A protein surface that mixes greasy and polar groups sets a binder conflicting tasks: it must cover the hydrocarbon while compensating any polar group it deprives of water. The target here, a bacterial transcription regulator with a PadR N-terminal domain, offers such a surface. Aromatic, aliphatic and small polar side chains project from its helices, beside a loop rich in charged residues.

The target sequence is: MDERPLNATAASLLGFLHEGSKTGWDLVVTAQERIGKFWSITTSQVYRELAAMERAGLIEAGERGARERKPYTLTDEGRRAFAEWIEREPGQENIRYPLLLTVAFGAHLPPERLAAMLDAHRAAHESQLAEYERDAAVHGSNRFALATLDFGIVYERAVLDWFDLVEDRLGQ

The starting design, a helical minibinder of 71 residues, is: PLTRDDVASLFAALFENDFDPDDSIVIPMIEMILEILRLLDDGDDEEAEDMYIDLEEGMAEYIEQRFLDRQ

Computed backbone of the complex, before any changes:
Amino acid sequence: MDERPLNATAASLLGFLHEGSKTGWDLVVTAQERIGKFWSITTSQVYRELAAMERAGLIEAGERGARERKPYTLTDEGRRAFAEWIEREPGQENIRYPLLLTVAFGAHLPPERLAAMLDAHRAAHESQLAEYERDAAVHGSNRFALATLDFGIVYERAVLDWFDLVEDRLGQ
Amino acid sequence: PLTRDDVASLFAALFENDFDPDDSIVIPMIEMILEILRLLDDGDDEEAEDMYIDLEEGMAEYIEQRFLDRQ
Repeated sequence: MDERPLNATAASLLGFLHEGSKTGWDLVVTAQERIGKFWSITTSQVYRELAAMERAGLIEAGERGARERKPYTLTDEGRRAFAEWIEREPGQENIRYPLLLTVAFGAHLPPERLAAMLDAHRAAHESQLAEYERDAAVHGSNRFALATLDFGIVYERAVLDWFDLVEDRLGQ
Repeated sequence: PLTRDDVASLFAALFENDFDPDDSIVIPMIEMILEILRLLDDGDDEEAEDMYIDLEEGMAEYIEQRFLDRQ
């Protein structure tokens, strides 16, 4: 009965487990650090998928004593499931921009309130870009991780360019 | 056995220690606390305890790293 396809959250966890035994907490931290900027994963999703994958035989819990963390390792089945998943064609992204939706109806706002929203969001994106640039400066030799970080840097720079344009357009 | 008071104490410990509210791990820690409480309410005590142990040790590691980073 549990024949549903491997979802992206579950596949990501299997991916991280190729590096060795990890607990649910290790996986939450790893997911936030490595893919959290572009892939939404909640803590409850992580733990639910781990329980489901253990029941399905894709991972197994290691031995532990009382009051010890529950470590997981990949099984051969889990390695095969991940290998099959990673070869599938990625789907189209589905992007929503709440700030753009607000701007589209911006005539309904007092100009000074819209300006304040734009300033706050610009500041948030400036902070995000600075974080990415620090991460790029200290990252090692993992070229695949750097490739996704490069996307974030280019994206944030483009968004900041847009803030300049939107301020000109709206007389801010 | 794990109680709601144990979880509340763990939550209080996070608040009472030096943490950066903008740190990307803070929201996941809070989500874990809420999920543990939900599991206890549902009677899923073993799952709740497994998550509690993970969280308690992860929080301790986080707090220690915050201390070392300030040195």

All structures and changes in binding described here come from computation, and none from experiment. Each mutant carries one swap in the binder and is compared with the reference, the best design up to that point. At first this is the starting design, which the modelling cannot place on the target with confidence.

Histidine in place of Met51, in the binder's third helix, is predicted to be harmful. A flexible nonpolar chain gives way to a polar ring, but neither design has a reliable pose, so no particular contact can be blamed.

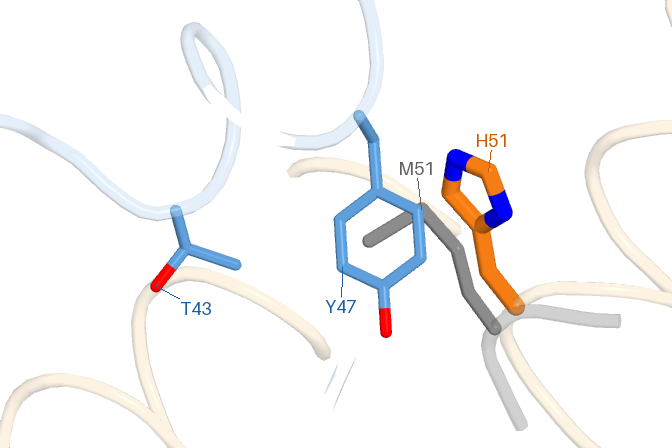
Histidine in place of Met51 near target Thr43 and Tyr47, with the old side chain gray, the new one orange and the target's residues blue. In every panel, a dashed line is a polar contact in that particular model; the description keeps to bonds found in a majority of the models.

With phenylalanine in place of Ile53, on the same helix, predicted binding is reduced. Both residues are hydrophobic, which suggests that size or shape matters here, although the binder's position remains too uncertain to show how.

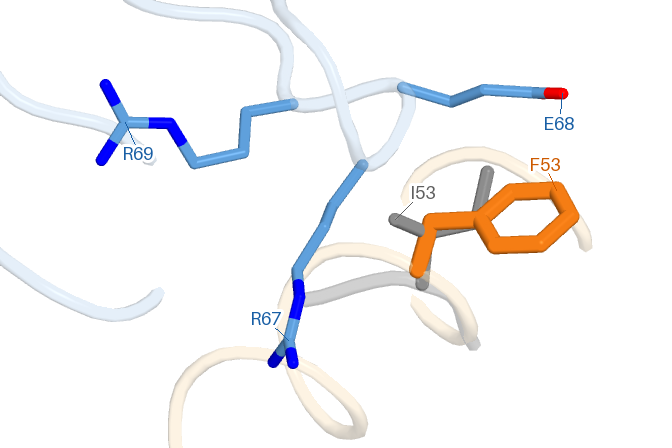
Phenylalanine in place of Ile53, with target Arg67, Glu68 and Arg69.

Aspartate in place of Glu57, a turn further along, is predicted to be harmless. The swap keeps the negative charge on a shorter chain. It settles no pose and brings no gain, so Glu57 stays.

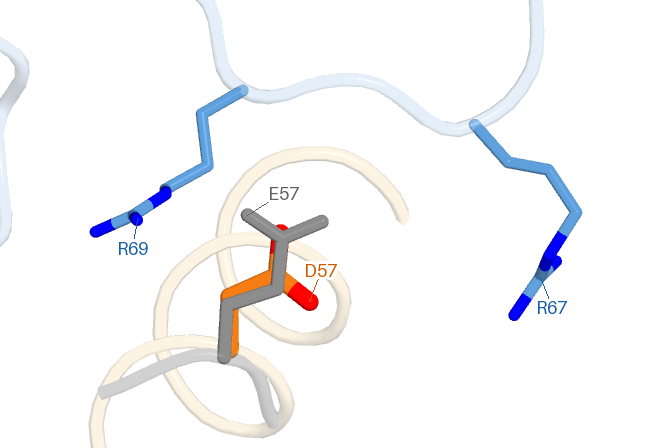
Aspartate in place of Glu57, with target Arg67 and Arg69.

The modelled interaction gets weaker with glutamine in place of Met32, in the binder's second helix. The chains are similar in length, so the added polarity may be responsible, but there are no trustworthy contacts to check this against.

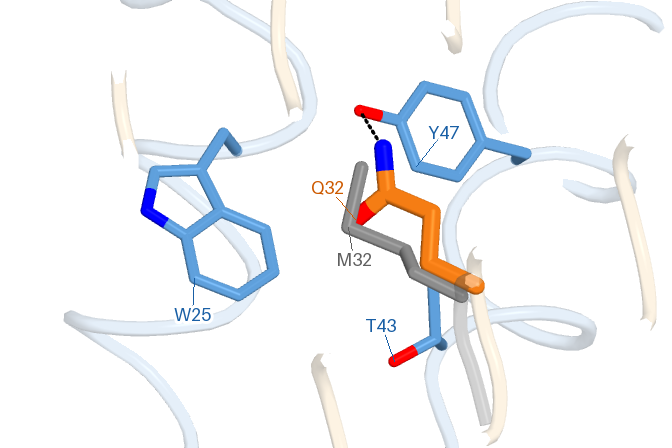
Glutamine in place of Met32, with target Trp25, Thr43 and Tyr47.

Methionine in place of Asp54, in the third helix, reduces predicted binding. The swap removes a charge and a hydrogen-bond acceptor. With the placement still unresolved, it is unclear whether either loss is the cause.

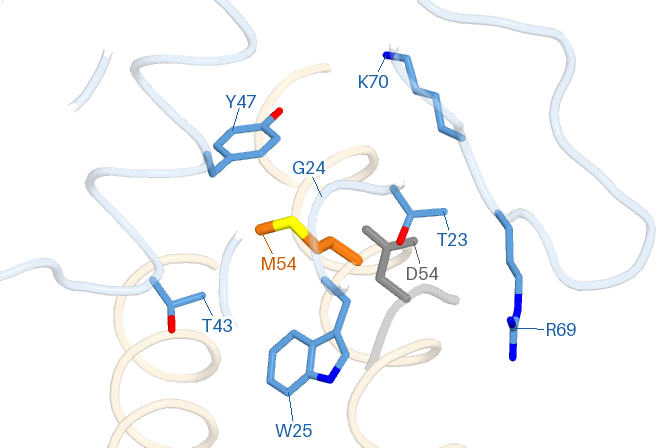
Methionine in place of Asp54, with target residues including Trp25, Tyr47 and Arg69.

Asparagine in place of Glu61 leaves predicted binding essentially unchanged. Neutralizing and shortening this third-helix side chain yields no dependable pose, and the starting design remains the reference.

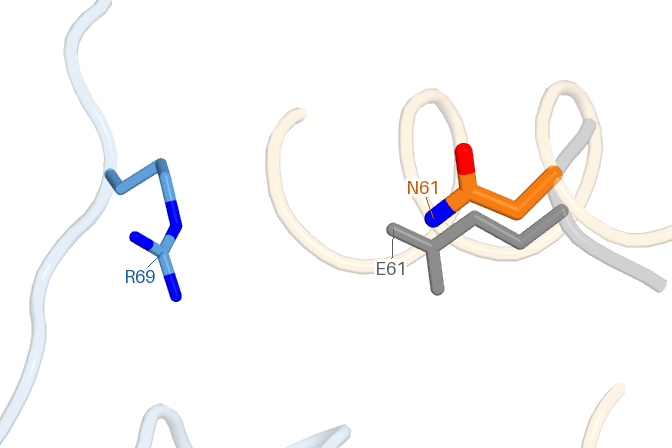
Asparagine in place of Glu61, with target Arg69.

Leucine in place of Pro28, in the second helix, is predicted to be helpful. The binder now takes up a defined position, with Leu28 resting against the target's Val28, Gln32 and Thr43. Proline lacks the backbone NH that a helix uses for hydrogen bonding, so leucine may both steady the helix and supply a larger nonpolar surface. This mutant becomes the reference.

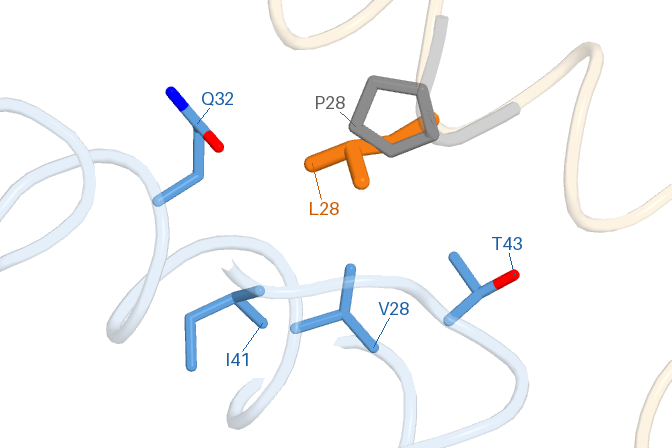
Leucine in place of Pro28, with target Val28, Gln32, Ile41 and Thr43.

With methionine in place of Glu31, also in the second helix, the modelled interaction gets weaker. The glutamate lies against target Thr42 and Thr43 and hydrogen-bonds to both the side chain and backbone of Thr43. Methionine retains only the contact with Thr42. Elsewhere, the binder's Leu28 trades target Thr43 for Trp25, and its Glu61 comes near the like-charged target Asp26, so the cost may be spread across the interface.

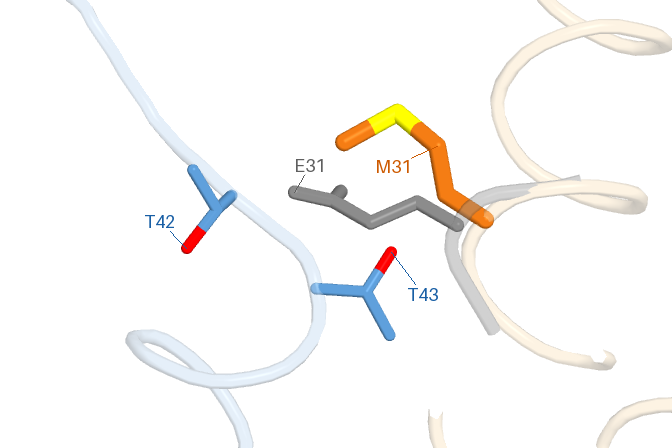
Methionine in place of Glu31, with target Thr42 and Thr43.

Glutamine in place of Leu28 is predicted to be harmful. It keeps leucine's contact with target Val28, reaches Trp25, and forms hydrogen bonds to Gln32, Thr43 and the backbone of Ile41 and Thr43. A plausible reading is that these bonds do not repay the cost of stripping water from an amide, whereas leucine benefits from burial. More hydrogen bonds need not make a better design.

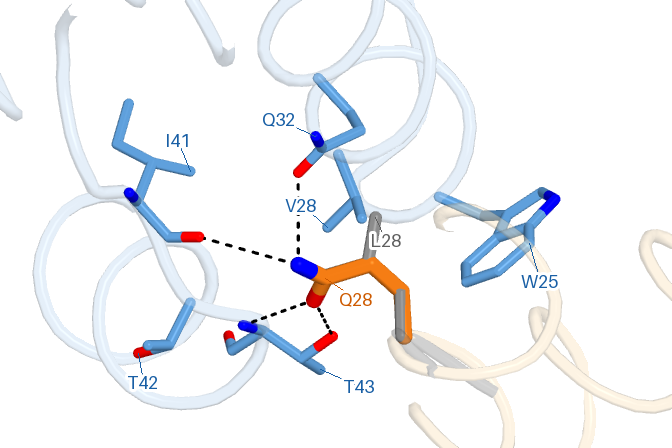
Glutamine in place of Leu28, with target residues including Trp25, Val28, Gln32 and Thr43.

Predicted binding is about the same with aspartate in place of Glu31. The shorter acid still touches target Thr43 but gives up the hydrogen bonds and the contact with Thr42. Those bonds therefore seem dispensable, at least when the carboxylate is kept. The reference retains Glu31.

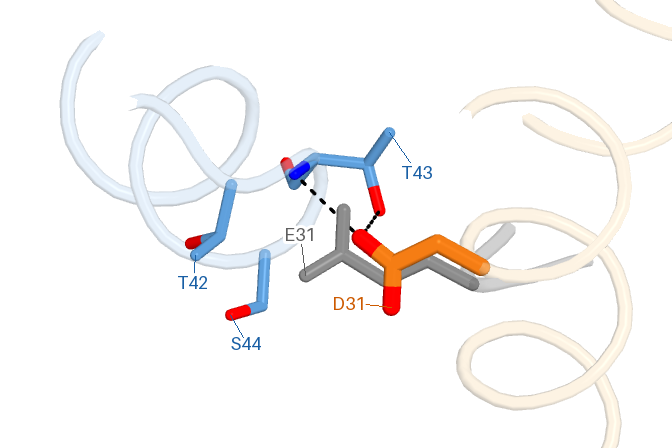
Aspartate in place of Glu31, with target Thr42, Thr43 and Ser44.

Arginine in place of Met32 is predicted to be very harmful. In the reference, the methionine nestles against target Trp25, Thr43 and Tyr47; the mutant can no longer be placed reliably at all. This largely aromatic patch probably cannot compensate a buried charge, in keeping with the earlier result for polar glutamine.

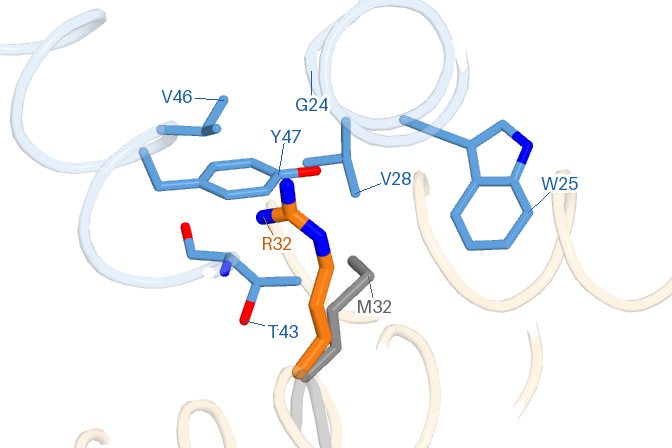
Arginine in place of Met32, overlaid on the earlier design's pose, with target residues including Trp25, Thr43 and Tyr47.

The modelled interaction gets stronger with isoleucine in place of Leu28. The side chain stays against target Val28 and Gln32 but exchanges Thr43 for Val29. Since the residues are isomers, the gain likely comes from shape, with branching nearer the backbone fitting the neighbouring valines better. The Ile28 mutant is the new reference.

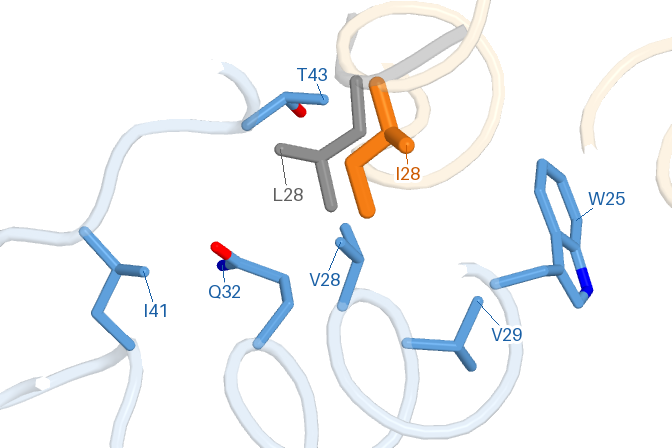
Isoleucine in place of Leu28, with target residues including Val28, Val29, Gln32 and Thr43.

With aspartate in place of Glu61, predicted binding is reduced. Both acids form a salt bridge with target Arg69, so the contacts do not explain the difference. Asparagine was tolerated here, but in a design without a settled pose, which makes the results hard to compare.

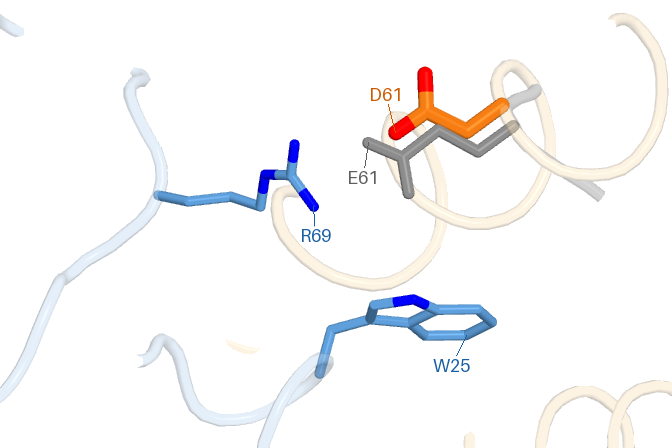
Aspartate in place of Glu61, with target Trp25 and Arg69.

Glutamine in place of Ile53 makes the modelled interaction much weaker. Isoleucine leans on the target loop at Arg67, Glu68 and Arg69, while glutamine finds no lasting partner. The binder's Ser24 also loses touch with target Gln32, and its Asp54 with Trp25. Charged residues have hydrocarbon stems, and isoleucine may brace the binder against these. The earlier phenylalanine result suggests that being hydrophobic is not enough.

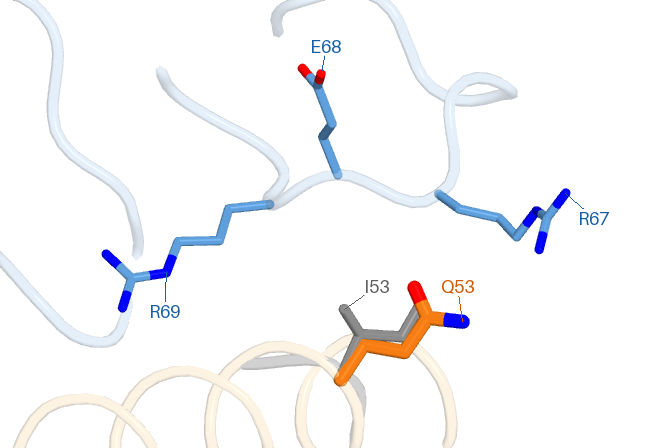
Glutamine in place of Ile53, with target Arg67, Glu68 and Arg69.

Alanine in place of Glu31 is predicted to be harmful. Where glutamate hydrogen-bonds to target Thr43, the methyl group only grazes it, and the binder's Ser24 again parts from target Gln32. Taken with methionine and aspartate, this points to a preference for an acidic or polar group more than for a particular hydrogen bond.

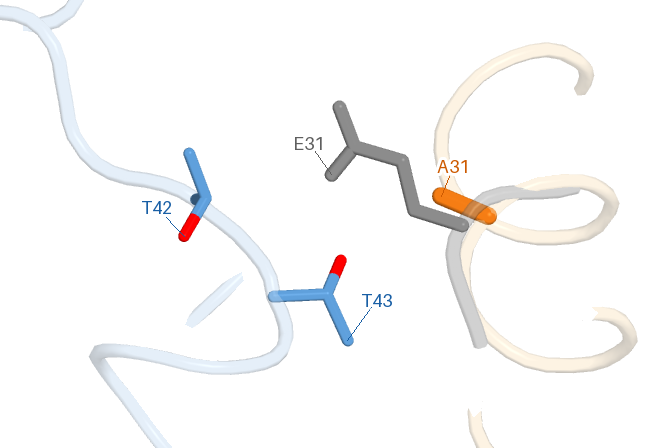
Alanine in place of Glu31, with target Thr42 and Thr43.

Tyrosine in place of Met32 improves predicted binding. It preserves methionine's contacts with target Trp25, Thr43 and Tyr47, adds Val28, and hydrogen-bonds to Tyr47 and the backbone of Trp25. The binder's Ile28 now reaches Trp25 as well. Unlike glutamine or arginine, tyrosine offers a broad ring to this patch, and its polar tip finds partners, which together plausibly account for the gain. The swap is kept.

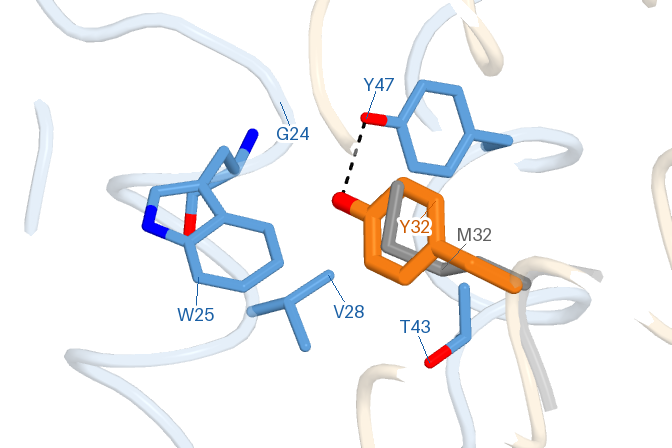
Tyrosine in place of Met32, with target residues including Trp25, Val28, Thr43 and Tyr47.

The best design overall thus has isoleucine in place of Pro28 and tyrosine in place of Met32. Its predicted binding is far better than that of the starting design, and its interface is modelled with confidence.

Its sequence is: PLTRDDVASLFAALFENDFDPDDSIVIIMIEYILEILRLLDDGDDEEAEDMYIDLEEGMAEYIEQRFLDRQ

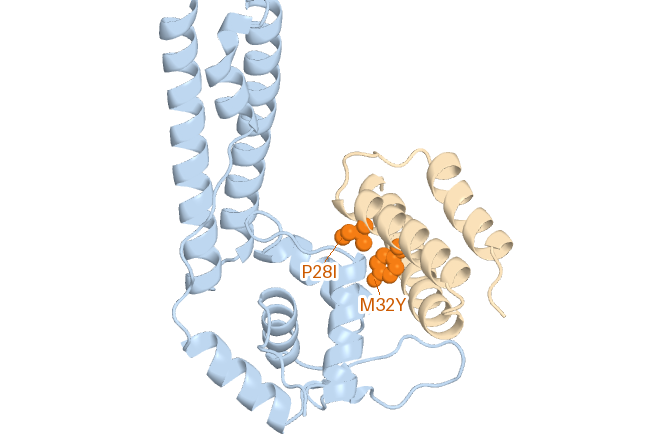
The final complex, with the target pale blue, the binder pale orange and the side chains that differ from the start as orange spheres.

For this target, the predictions favor a largely nonpolar core supplied by the binder's second helix. Position 28 wants a branched aliphatic side chain, preferably isoleucine, against target Trp25, Val28, Val29 and Gln32. Position 32 does best with tyrosine, which combines packing and hydrogen bonding at target Trp25 and Tyr47. The binder's Ile25 and Met29, though untested, also cover Trp25, and beside them position 31 prefers an acid facing target Thr43.

On the third helix, the predictions favor isoleucine at position 53 against the target's Arg67 to Arg69 loop, and keeping Met51 and Asp54, which both meet target Tyr47 in the final model. Acids complete the rim: the binder's Asp50 pairs with target Arg64, and its Glu57 and Glu61 with Arg69, glutamate being preferred to aspartate at 61. The choices to avoid, by the same predictions, are proline at 28, glutamine at 28, 32 or 53, arginine at 32, phenylalanine at 53, histidine at 51, methionine at 54, and nonpolar replacements for the acid at 31.